Reshaping an antibody against a bacterial DUF1232 protein

The surface this antibody Fv covers is a patch of helices and loops on a bacterial DUF1232 domain-containing protein. It is rich in alanine and glycine, with exposed tryptophans, prolines and a few charged side chains around them.

Target sequence: MPSASEFFSFIKKHAGNLPFVREAVALYFCAIDPDIPLWAKGLAVAAIVYLLLPTDAIPDFIPFAGWTDDAGVIASAIATIGGAMNDKHFQQADQFLNS

Starting antibody: VH: QVQLQQSDAELVKPGASVKISCKASGYTSTGNIMHWVKQKPEQGLEWIGYILPSSGTTKYNEKFKGKATLTADKSSSTAYMQLNSLTSEDSAVYFCKMNIGGYWGQGTTLTVSS VL: DIVMTQSQKFMSTSLGNRVSVTCKASQNVLEALAWFQQKPGQSPKTLIYSATSRHSGVPDRFTGSGSGTDFTLTINNVQSEDLAEYFCQQKFYTPFTFGGGTKLEIK

Backbone model:
């Protein structure tokens, strides 16, 4: 799991160029939330790792297969995680982005 | 209290196109992936696709590629689905559904009649 | 595509009974499985997400169980307002396919 400083440094550096930055930050808060089921946390973590440190391979069982762009990976993670991710994560993202 | 308000029922002829809207209100701080679903009494529920309005990213069920086009207008919190080259097989109720929060629109009935 | 099978199309029961609605995925979907309730003439309503988690406002008598390929929605102490059709949906891989539905009738 990337550190908070690594993730937020990436966000500060790239926020103006990423139309999905709110969604990415919400997904990060989902990844560190202890109340989220392990399977959903695992997918959130995988999406964040892909965003920060792209790899040569994506495991076949992860729903990121067939996506080569960051927006697609983030969208796929959020769509799959669904109701396990909630409004709290977006509120945290909004608070962070407005501070 | 979040509400998804869809456009009114449509009665159209084969070959036409329609554009169904879905406006989100009372809610601006949640995830904004919008799904679209088709329901026919004899065929149940079918997932059409989704859109992530912030980036315009879409994903379609292959069955609906070429049939459905998903767009969104962030400034009005409105998602759209355009259905082209309509046939009687497109007669159904169409729902929008917000990914997070699980809210469903009221449905838009489309009747394609010769 | 992942095929979601609800083998029981119709179920009939009496008030106060327990019923179980089953859903089988053609391949592993982990816990990315939701259950919906649709009453006649209404939009679907989310009951369960992540296979086992009740959505806000859903009574405790609705429980979800299972993971992987075999999932169950259990309704304890069936009430008259539970007259509806129940659908599962996998949200692991697109297309996010639905089961065929199970209609619950209450005597």
């Amino acid at each position: 799991m990337p550190s908070a400083s690594e993730f937020f440094s990436f966000i500060k550096k790239h926020a103006g160029n990423l139309p999905f930055v709110r969604e990415a930050v919400a997904l990060y808060f989902c990844a560190i939330d202890p109340d989220i089921p392990l399977w959903a946390k695992g997918l959130a973590v995988a999406a964040i790792v892909y965003l920060l440190l792209p790899t040569d391979a994506i495991p076949d069982f992860i729903p990121f297969a067939g996506w080569t762009d960051d927006a697609g990976v983030i969208a796929s993670a959020i769509a799959t995680i669904g109701g396990a991710m909630n409004d709290k994560h977006f509120q945290q993202a909004d608070q962070f982005l407005n501070s | 209290q979040v509400q998804l308000q869809q456009s009114d029922a449509e009665l159209v002829k084969p070959g036409a196109s329609v554009k169904i809207s879905c406006k989100a209100s009372g809610y601006t701080s949640t995830g904004n992936i919008m799904h679209w679903v088709k329901q026919k009494p004899e065929q149940g529920l079918e997932w059409i696709g989704y859109i992530l309005p912030s980036s315009g990213t879409t994903k379609y069920n292959e069955k609906f590629k070429g049939k459905a086009t998903l767009t969104a207008d962030k400034s009005s919190s409105t998602a759209y689905m355009q259905l082209n080259s309509l046939t009687s097989e497109d007669s159904a109720v169409y729902f929008c559904k917000m990914n997070i929060g699980g809210y469903w629109g009221q449905g838009t009935t489309l009747t394609v009649s010769s | 595509d992942i095929v979601m099978t609800q083998s029981q199309k119709f179920m009939s029961t009496s008030l106060g009974n327990r019923v179980s609605v089953t859903c089988k995925a053609s391949q592993n979907v982990l816990e990315a499985l939701a259950w919906f309730q649709q009453k006649p003439g209404q939009s679907p309503k989310t009951l369960i997400y992540s296979a086992t988690s009740r959505h806000s406002g859903v009574p405790d008598r609705f429980t979800g169980s299972g993971s992987g390929t075999d999932f169950t929605l259990t309704i304890n102490n069936v009430q008259s307002e539970d007259l509806a059709e129940y659908f599962c949906q996998q949200k692991f891989y697109t297309p996010f396919t639905f089961g065929g539905g199970t209609k619950l009738e209450i005597k």

All structures here are models, and every verdict on binding is computed from them rather than measured. Numbering runs sequentially along each chain, not by an antibody scheme. Antibody residues are marked heavy or light, and all others belong to the target. Each mutant is built on, and compared with, the best design so far, called the incumbent.

Mutant 1. Heavy Y50V replaces a CDR-H2 tyrosine that rests on target A75 and A79. The swap is predicted to weaken binding, and the starting design stays. No reliable pose emerges for the mutant. Alanines leave room for a broad ring to lie against a helix, and valine is probably too short to cover that surface.

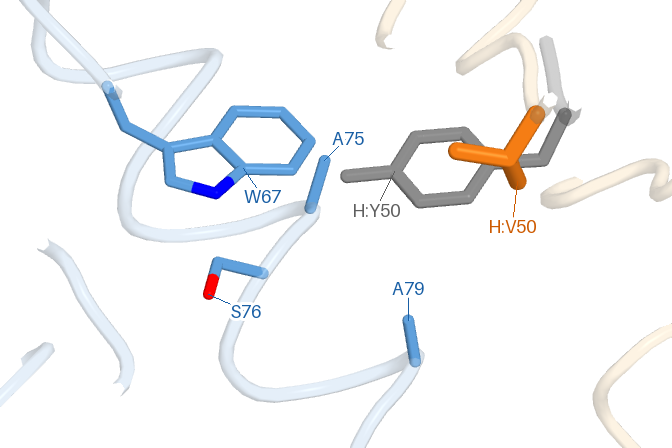
Heavy Y50V near target W67, A75, S76 and A79, with the old side chain gray, the new one orange and the target's residues blue. Dashes in these pictures mark polar contacts in a single prediction; only those that persist from model to model count as bonds in the text.

Mutant 2. Heavy S55A + light H55Y changes a serine lying against target P19 and a CDR-L2 histidine with no lasting target contact. The prediction for this pair is affinity-enhancing, and it becomes the incumbent. Heavy A55 only grazes P19, F20 and A71, while light Y55 reaches G83 and light F92 picks up T80. A ring settling over glycine's exposed backbone is a plausible gain, although neither swap is tested alone.

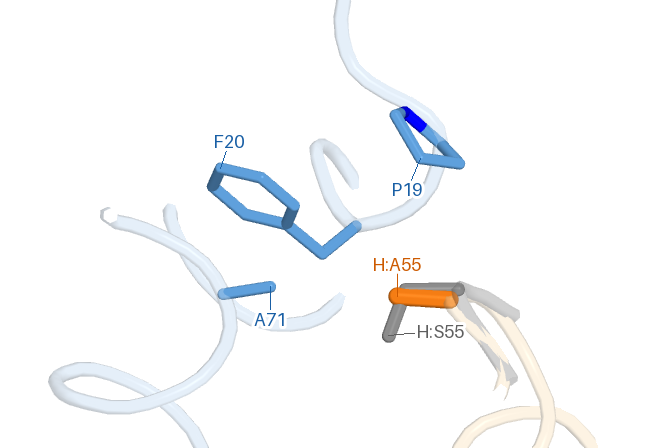
Heavy S55A beside target P19, F20 and A71.

Mutant 3. Light Y49F + S50P alters a framework tyrosine on target G83 and A84, and its neighbor, which brushes W39, I81 and A84. Versus the incumbent, this is predicted to be the weaker binder, so it is dropped. Light F49 shifts onto I81, G82 and G83, and light P50 meets W39 and A84, but the hydrogen bond from light K91 to T80, made through backbone, disappears. The new packing may come at the cost of how the light chain sits.

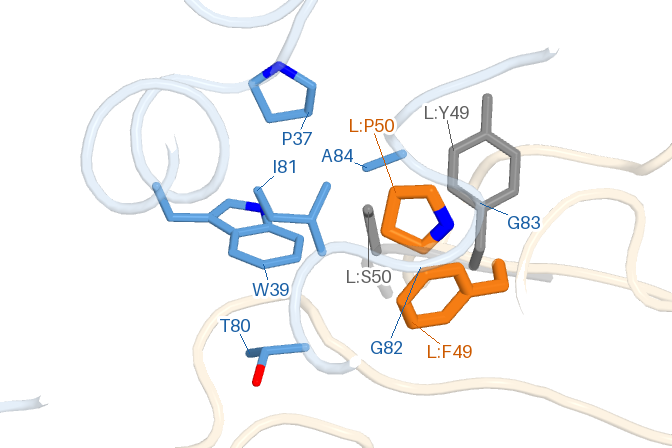
Light Y49F + S50P with target W39, T80, I81, G82, G83 and A84.

Mutant 4. Light A32L + S50I enlarges two small residues by target W39: the alanine lies against it and the serine skims it. The mutant is expected to bind far less strongly and is discarded. Its placement on the target is uncertain, but crowding is a reasonable guess, since the tryptophan may leave little room for branched side chains.

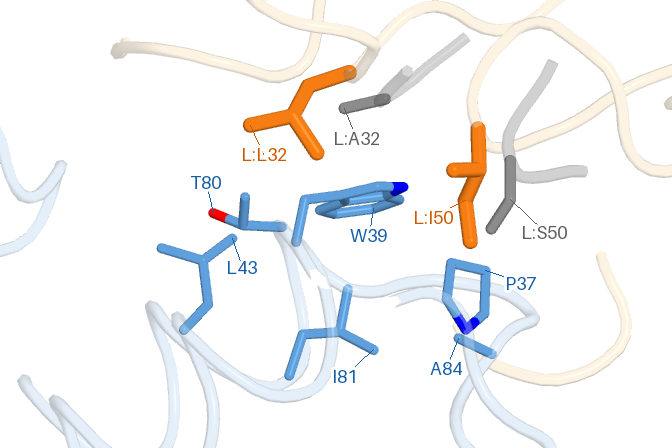
Light A32L + S50I around target P37, W39, L43, I81 and A84.

Mutant 5. Heavy Y50M puts a flexible hydrophobic chain in place of the tyrosine on target A75 and A79. It is predicted to weaken binding greatly, and the incumbent holds. The model finds no dependable pose. With valine, this makes two isolated swaps suggesting that hydrophobicity alone cannot stand in for tyrosine's broad, rigid ring.

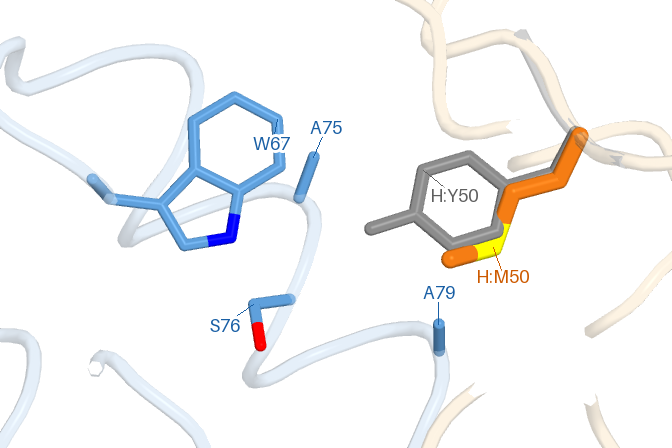
Heavy Y50M, laid onto the earlier design's pose, near target W67, A75, S76 and A79.

Mutant 6. Heavy S54D + light Y55F changes a serine hydrogen-bonded to target E23 and the tyrosine on G83. The pair is predicted to be affinity-reducing and is not kept. Heavy D54 puts a negative charge beside E23, and light F55 no longer holds G83. Heavy A55 settles onto P19, while light F92 leaves T80. Trading a hydrogen bond for repulsion likely hurts, though the lost light-chain contacts could matter too.

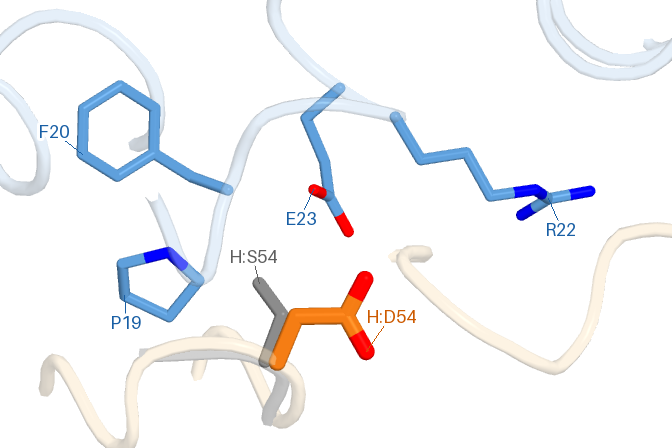
Heavy S54D next to target P19, F20, R22 and E23.

Mutant 7. Heavy G31H + heavy Y50D + light S50A changes a glycine just within reach of target R22, E23 and F90, the tyrosine on A75 and A79, and the serine near W39. Against the incumbent, this is modelled as a much weaker binder, and it is set aside. No trustworthy pose is available. Burying an acid against alanines would be costly, but the other swaps may contribute.

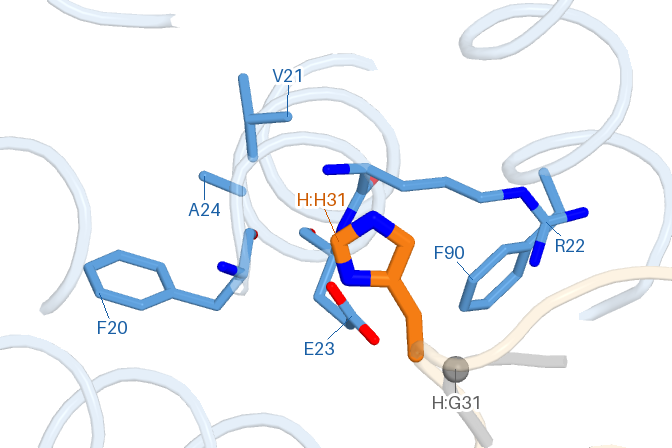
Heavy G31H, laid onto the earlier design's pose, near target R22, E23 and F90.

Mutant 8. Heavy S54Y + heavy I100V + light L30W alters the serine bonded to target E23, a CDR-H3 isoleucine on I78, M85, N86 and F90, and a leucine at the fringe of W39. The mutant is predicted to bind far less strongly and goes no further. Heavy Y54 loses the hydrogen bond and merely brushes P19 and E23, heavy V100 gives up I78, and light W30 finds no stable partner. Heavy A55 gains P19, but the added rings seem to offer little in return for what is lost.

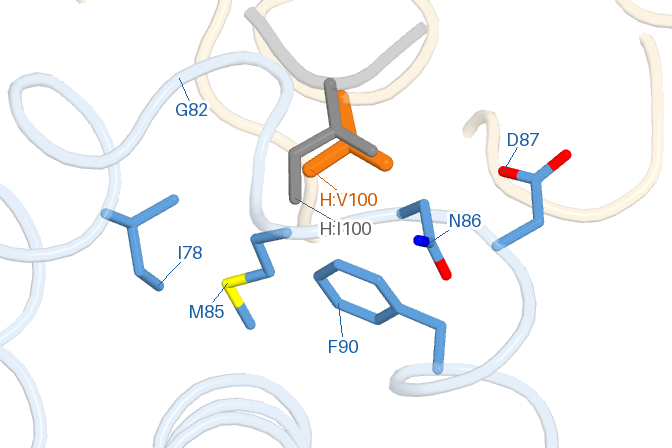
Heavy I100V among target I78, M85, N86 and F90.

Mutant 9. Heavy Y50H + light Y49F + light S50T changes the tyrosine on target A75 and A79, the tyrosine on G83 and A84, and the serine near W39. The combination is predicted to weaken binding sharply and is rejected. Its pose is unresolved. Histidine's smaller, more polar ring may suit the alanines poorly, though the light-chain swaps prevent a clean reading.

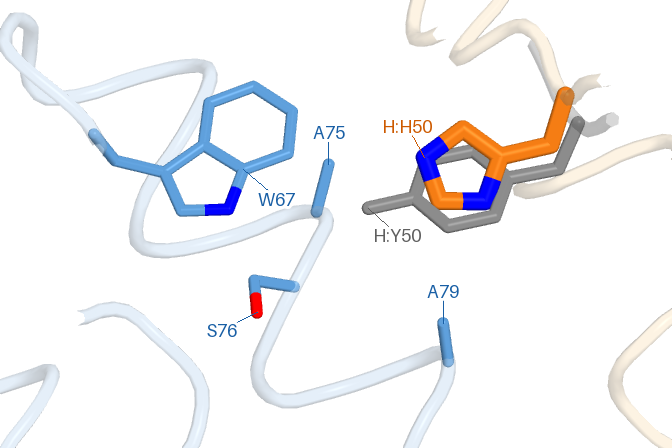
Heavy Y50H near target W67, A75, S76 and A79.

Mutant 10. Heavy Y50H + heavy I100L + light Y49R replaces the same two tyrosines and reshapes the isoleucine on target I78, M85, N86 and F90. The predicted label is strongly affinity-reducing, leaving the incumbent in place. Without a credible pose, contacts cannot explain the result. Losing both rings is one possibility, and glycine and alanine offer arginine no countercharge.

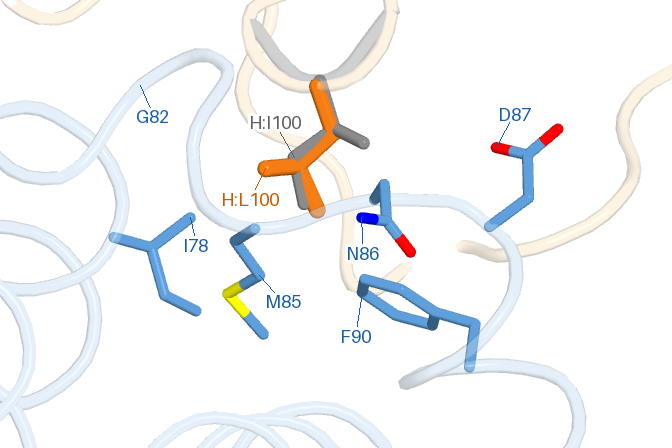
Heavy I100L, laid onto the earlier design's pose, among target I78, M85, N86 and F90.

Mutant 11. Heavy S54P + light Y55F removes the hydroxyls from the serine bonded to target E23 and the tyrosine on G83. Versus the incumbent, it is expected to be much the weaker binder and is not carried forward. The complex cannot be placed with confidence. Mutant 6 shares light Y55F and falls less far, hinting that proline, which cannot donate a hydrogen bond and constrains the loop, is harder to accommodate than aspartate.

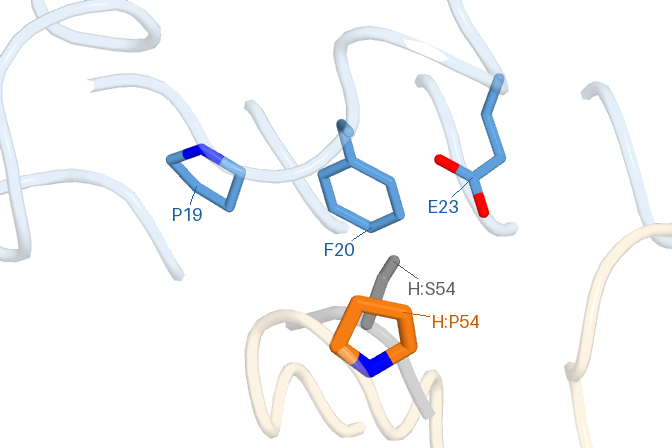
Heavy S54P beside target P19, F20 and E23.

Mutant 12. Light K91L replaces a CDR-L3 lysine whose hydrogen bond to target T80 runs through backbone. The mutant is predicted to bind more strongly and becomes the incumbent. The bond survives, light F92 trades T80 for I62, and heavy A55 closes on P19. This swap stands alone, so it earns the credit. An uncharged side chain may be easier to bury by this largely nonpolar stretch, though leucine itself shows no new contact.

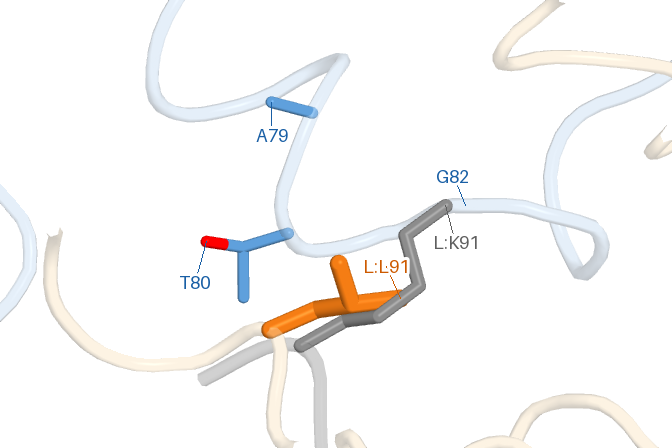
Light K91L near target A79, T80 and G82.

Mutant 13. Heavy Y27W + light Y49E + light F92L changes three aromatics: one hydrogen-bonded to target D87, one on G83 and A84, and one on I62 and P63. The set is predicted to weaken binding greatly and is dropped. Heavy W27 still touches D87 but loses the bond. Light E49 bonds to the backbone of G83 yet leaves A84, and light L92 only skims L43, P63 and T80. The new hydrogen bond apparently cannot offset these losses.

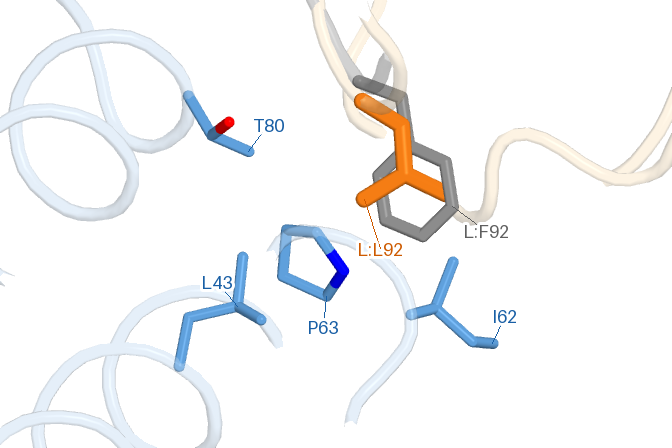
Light F92L with target L43, I62, P63 and T80.

Mutant 14. Heavy T57V + I100N changes a threonine on target W67 and the isoleucine, now on M85, N86 and F90. The pair is predicted to be roughly affinity-neutral, so the incumbent stays. Heavy V57 keeps W67 and adds A71, heavy N100 retains only F90, and heavy A55 slips off P19. Gains and losses may cancel, or neither swap may matter much.

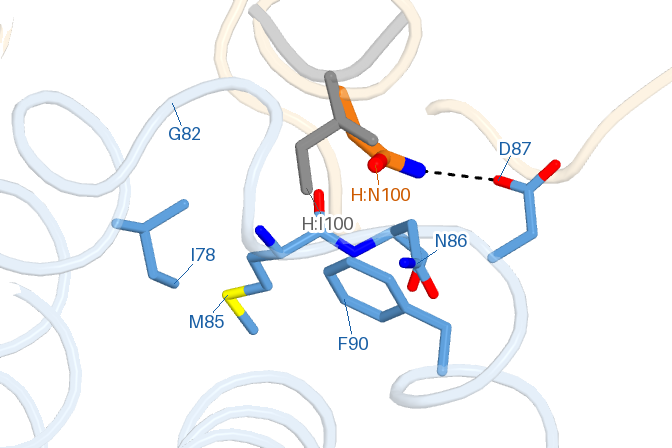
Heavy I100N among target I78, M85, N86 and F90.

Mutant 15. Heavy N32S + light L33F + light F92M changes two residues without consistent target contacts and the phenylalanine on I62 and P63. Versus the incumbent, this is predicted to be the stronger binder, and it takes over. Heavy S32 now meets target F90, light M92 keeps P63, and light F33 still has no steady contact. The smaller serine may let CDR-H1 approach F90, while light F33 could act indirectly on loop shape, but their shares cannot be separated.

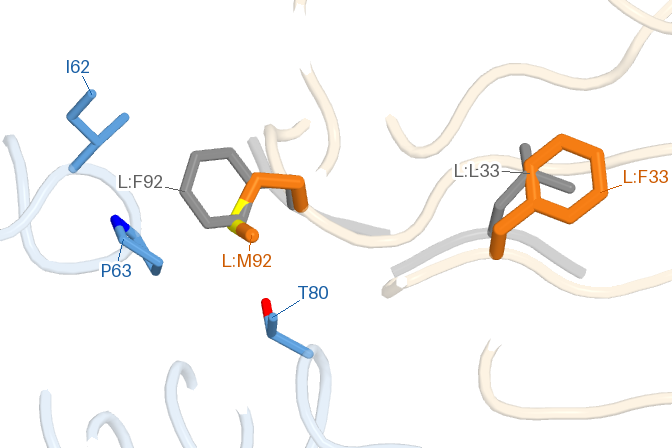
Light F92M + L33F with target I62, P63 and T80.

Mutant 15 is the best design overall, carrying heavy N32S + S55A and light L33F + H55Y + K91L + F92M. It is predicted to bind far better than the start, with a confidently modelled interface.

Final antibody: VH: QVQLQQSDAELVKPGASVKISCKASGYTSTGSIMHWVKQKPEQGLEWIGYILPSAGTTKYNEKFKGKATLTADKSSSTAYMQLNSLTSEDSAVYFCKMNIGGYWGQGTTLTVSS VL: DIVMTQSQKFMSTSLGNRVSVTCKASQNVLEAFAWFQQKPGQSPKTLIYSATSRYSGVPDRFTGSGSGTDFTLTINNVQSEDLAEYFCQQLMYTPFTFGGGTKLEIK

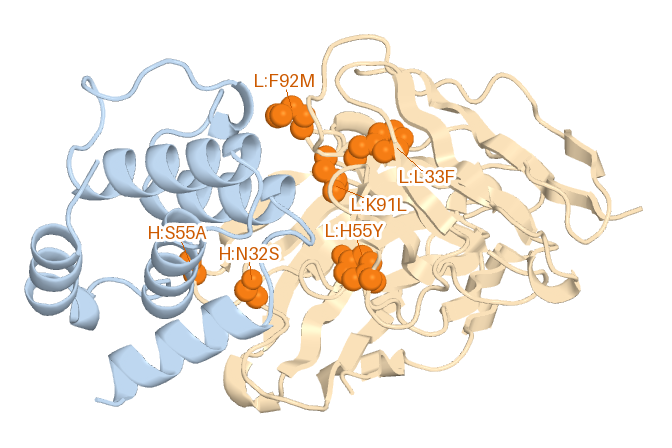
The final complex, with the target pale blue, the antibody pale orange and side chains that differ from the start as orange spheres.

The predictions favor nonpolar coverage of the target helix bearing A75, I78 and A79, supplied by heavy I33, Y50 and L52 and light F96. The tyrosine at heavy 50 has the clearest support, since every mutant replacing it fares worse. Tyrosines at light 49 and 55 suit the loop at G83, and small residues at light 32 and 50 appear to suit W39, though that evidence comes from combined swaps.

The favored polar contacts are heavy S54 to E23 and backbone-mediated bonds from heavy S29 to R22, heavy N99 to I78 and light L91 to T80. Leucine is preferred over lysine at light 91. Around the edge, heavy S32 and I100 meet F90, light M92 meets P63, and heavy T57 and K59 meet W67, with some latitude at heavy 57 and 100. The models argue against an acid or proline facing E23, extra bulk beside W39, and charged side chains in place of the rings that cover the target's alanines and glycine.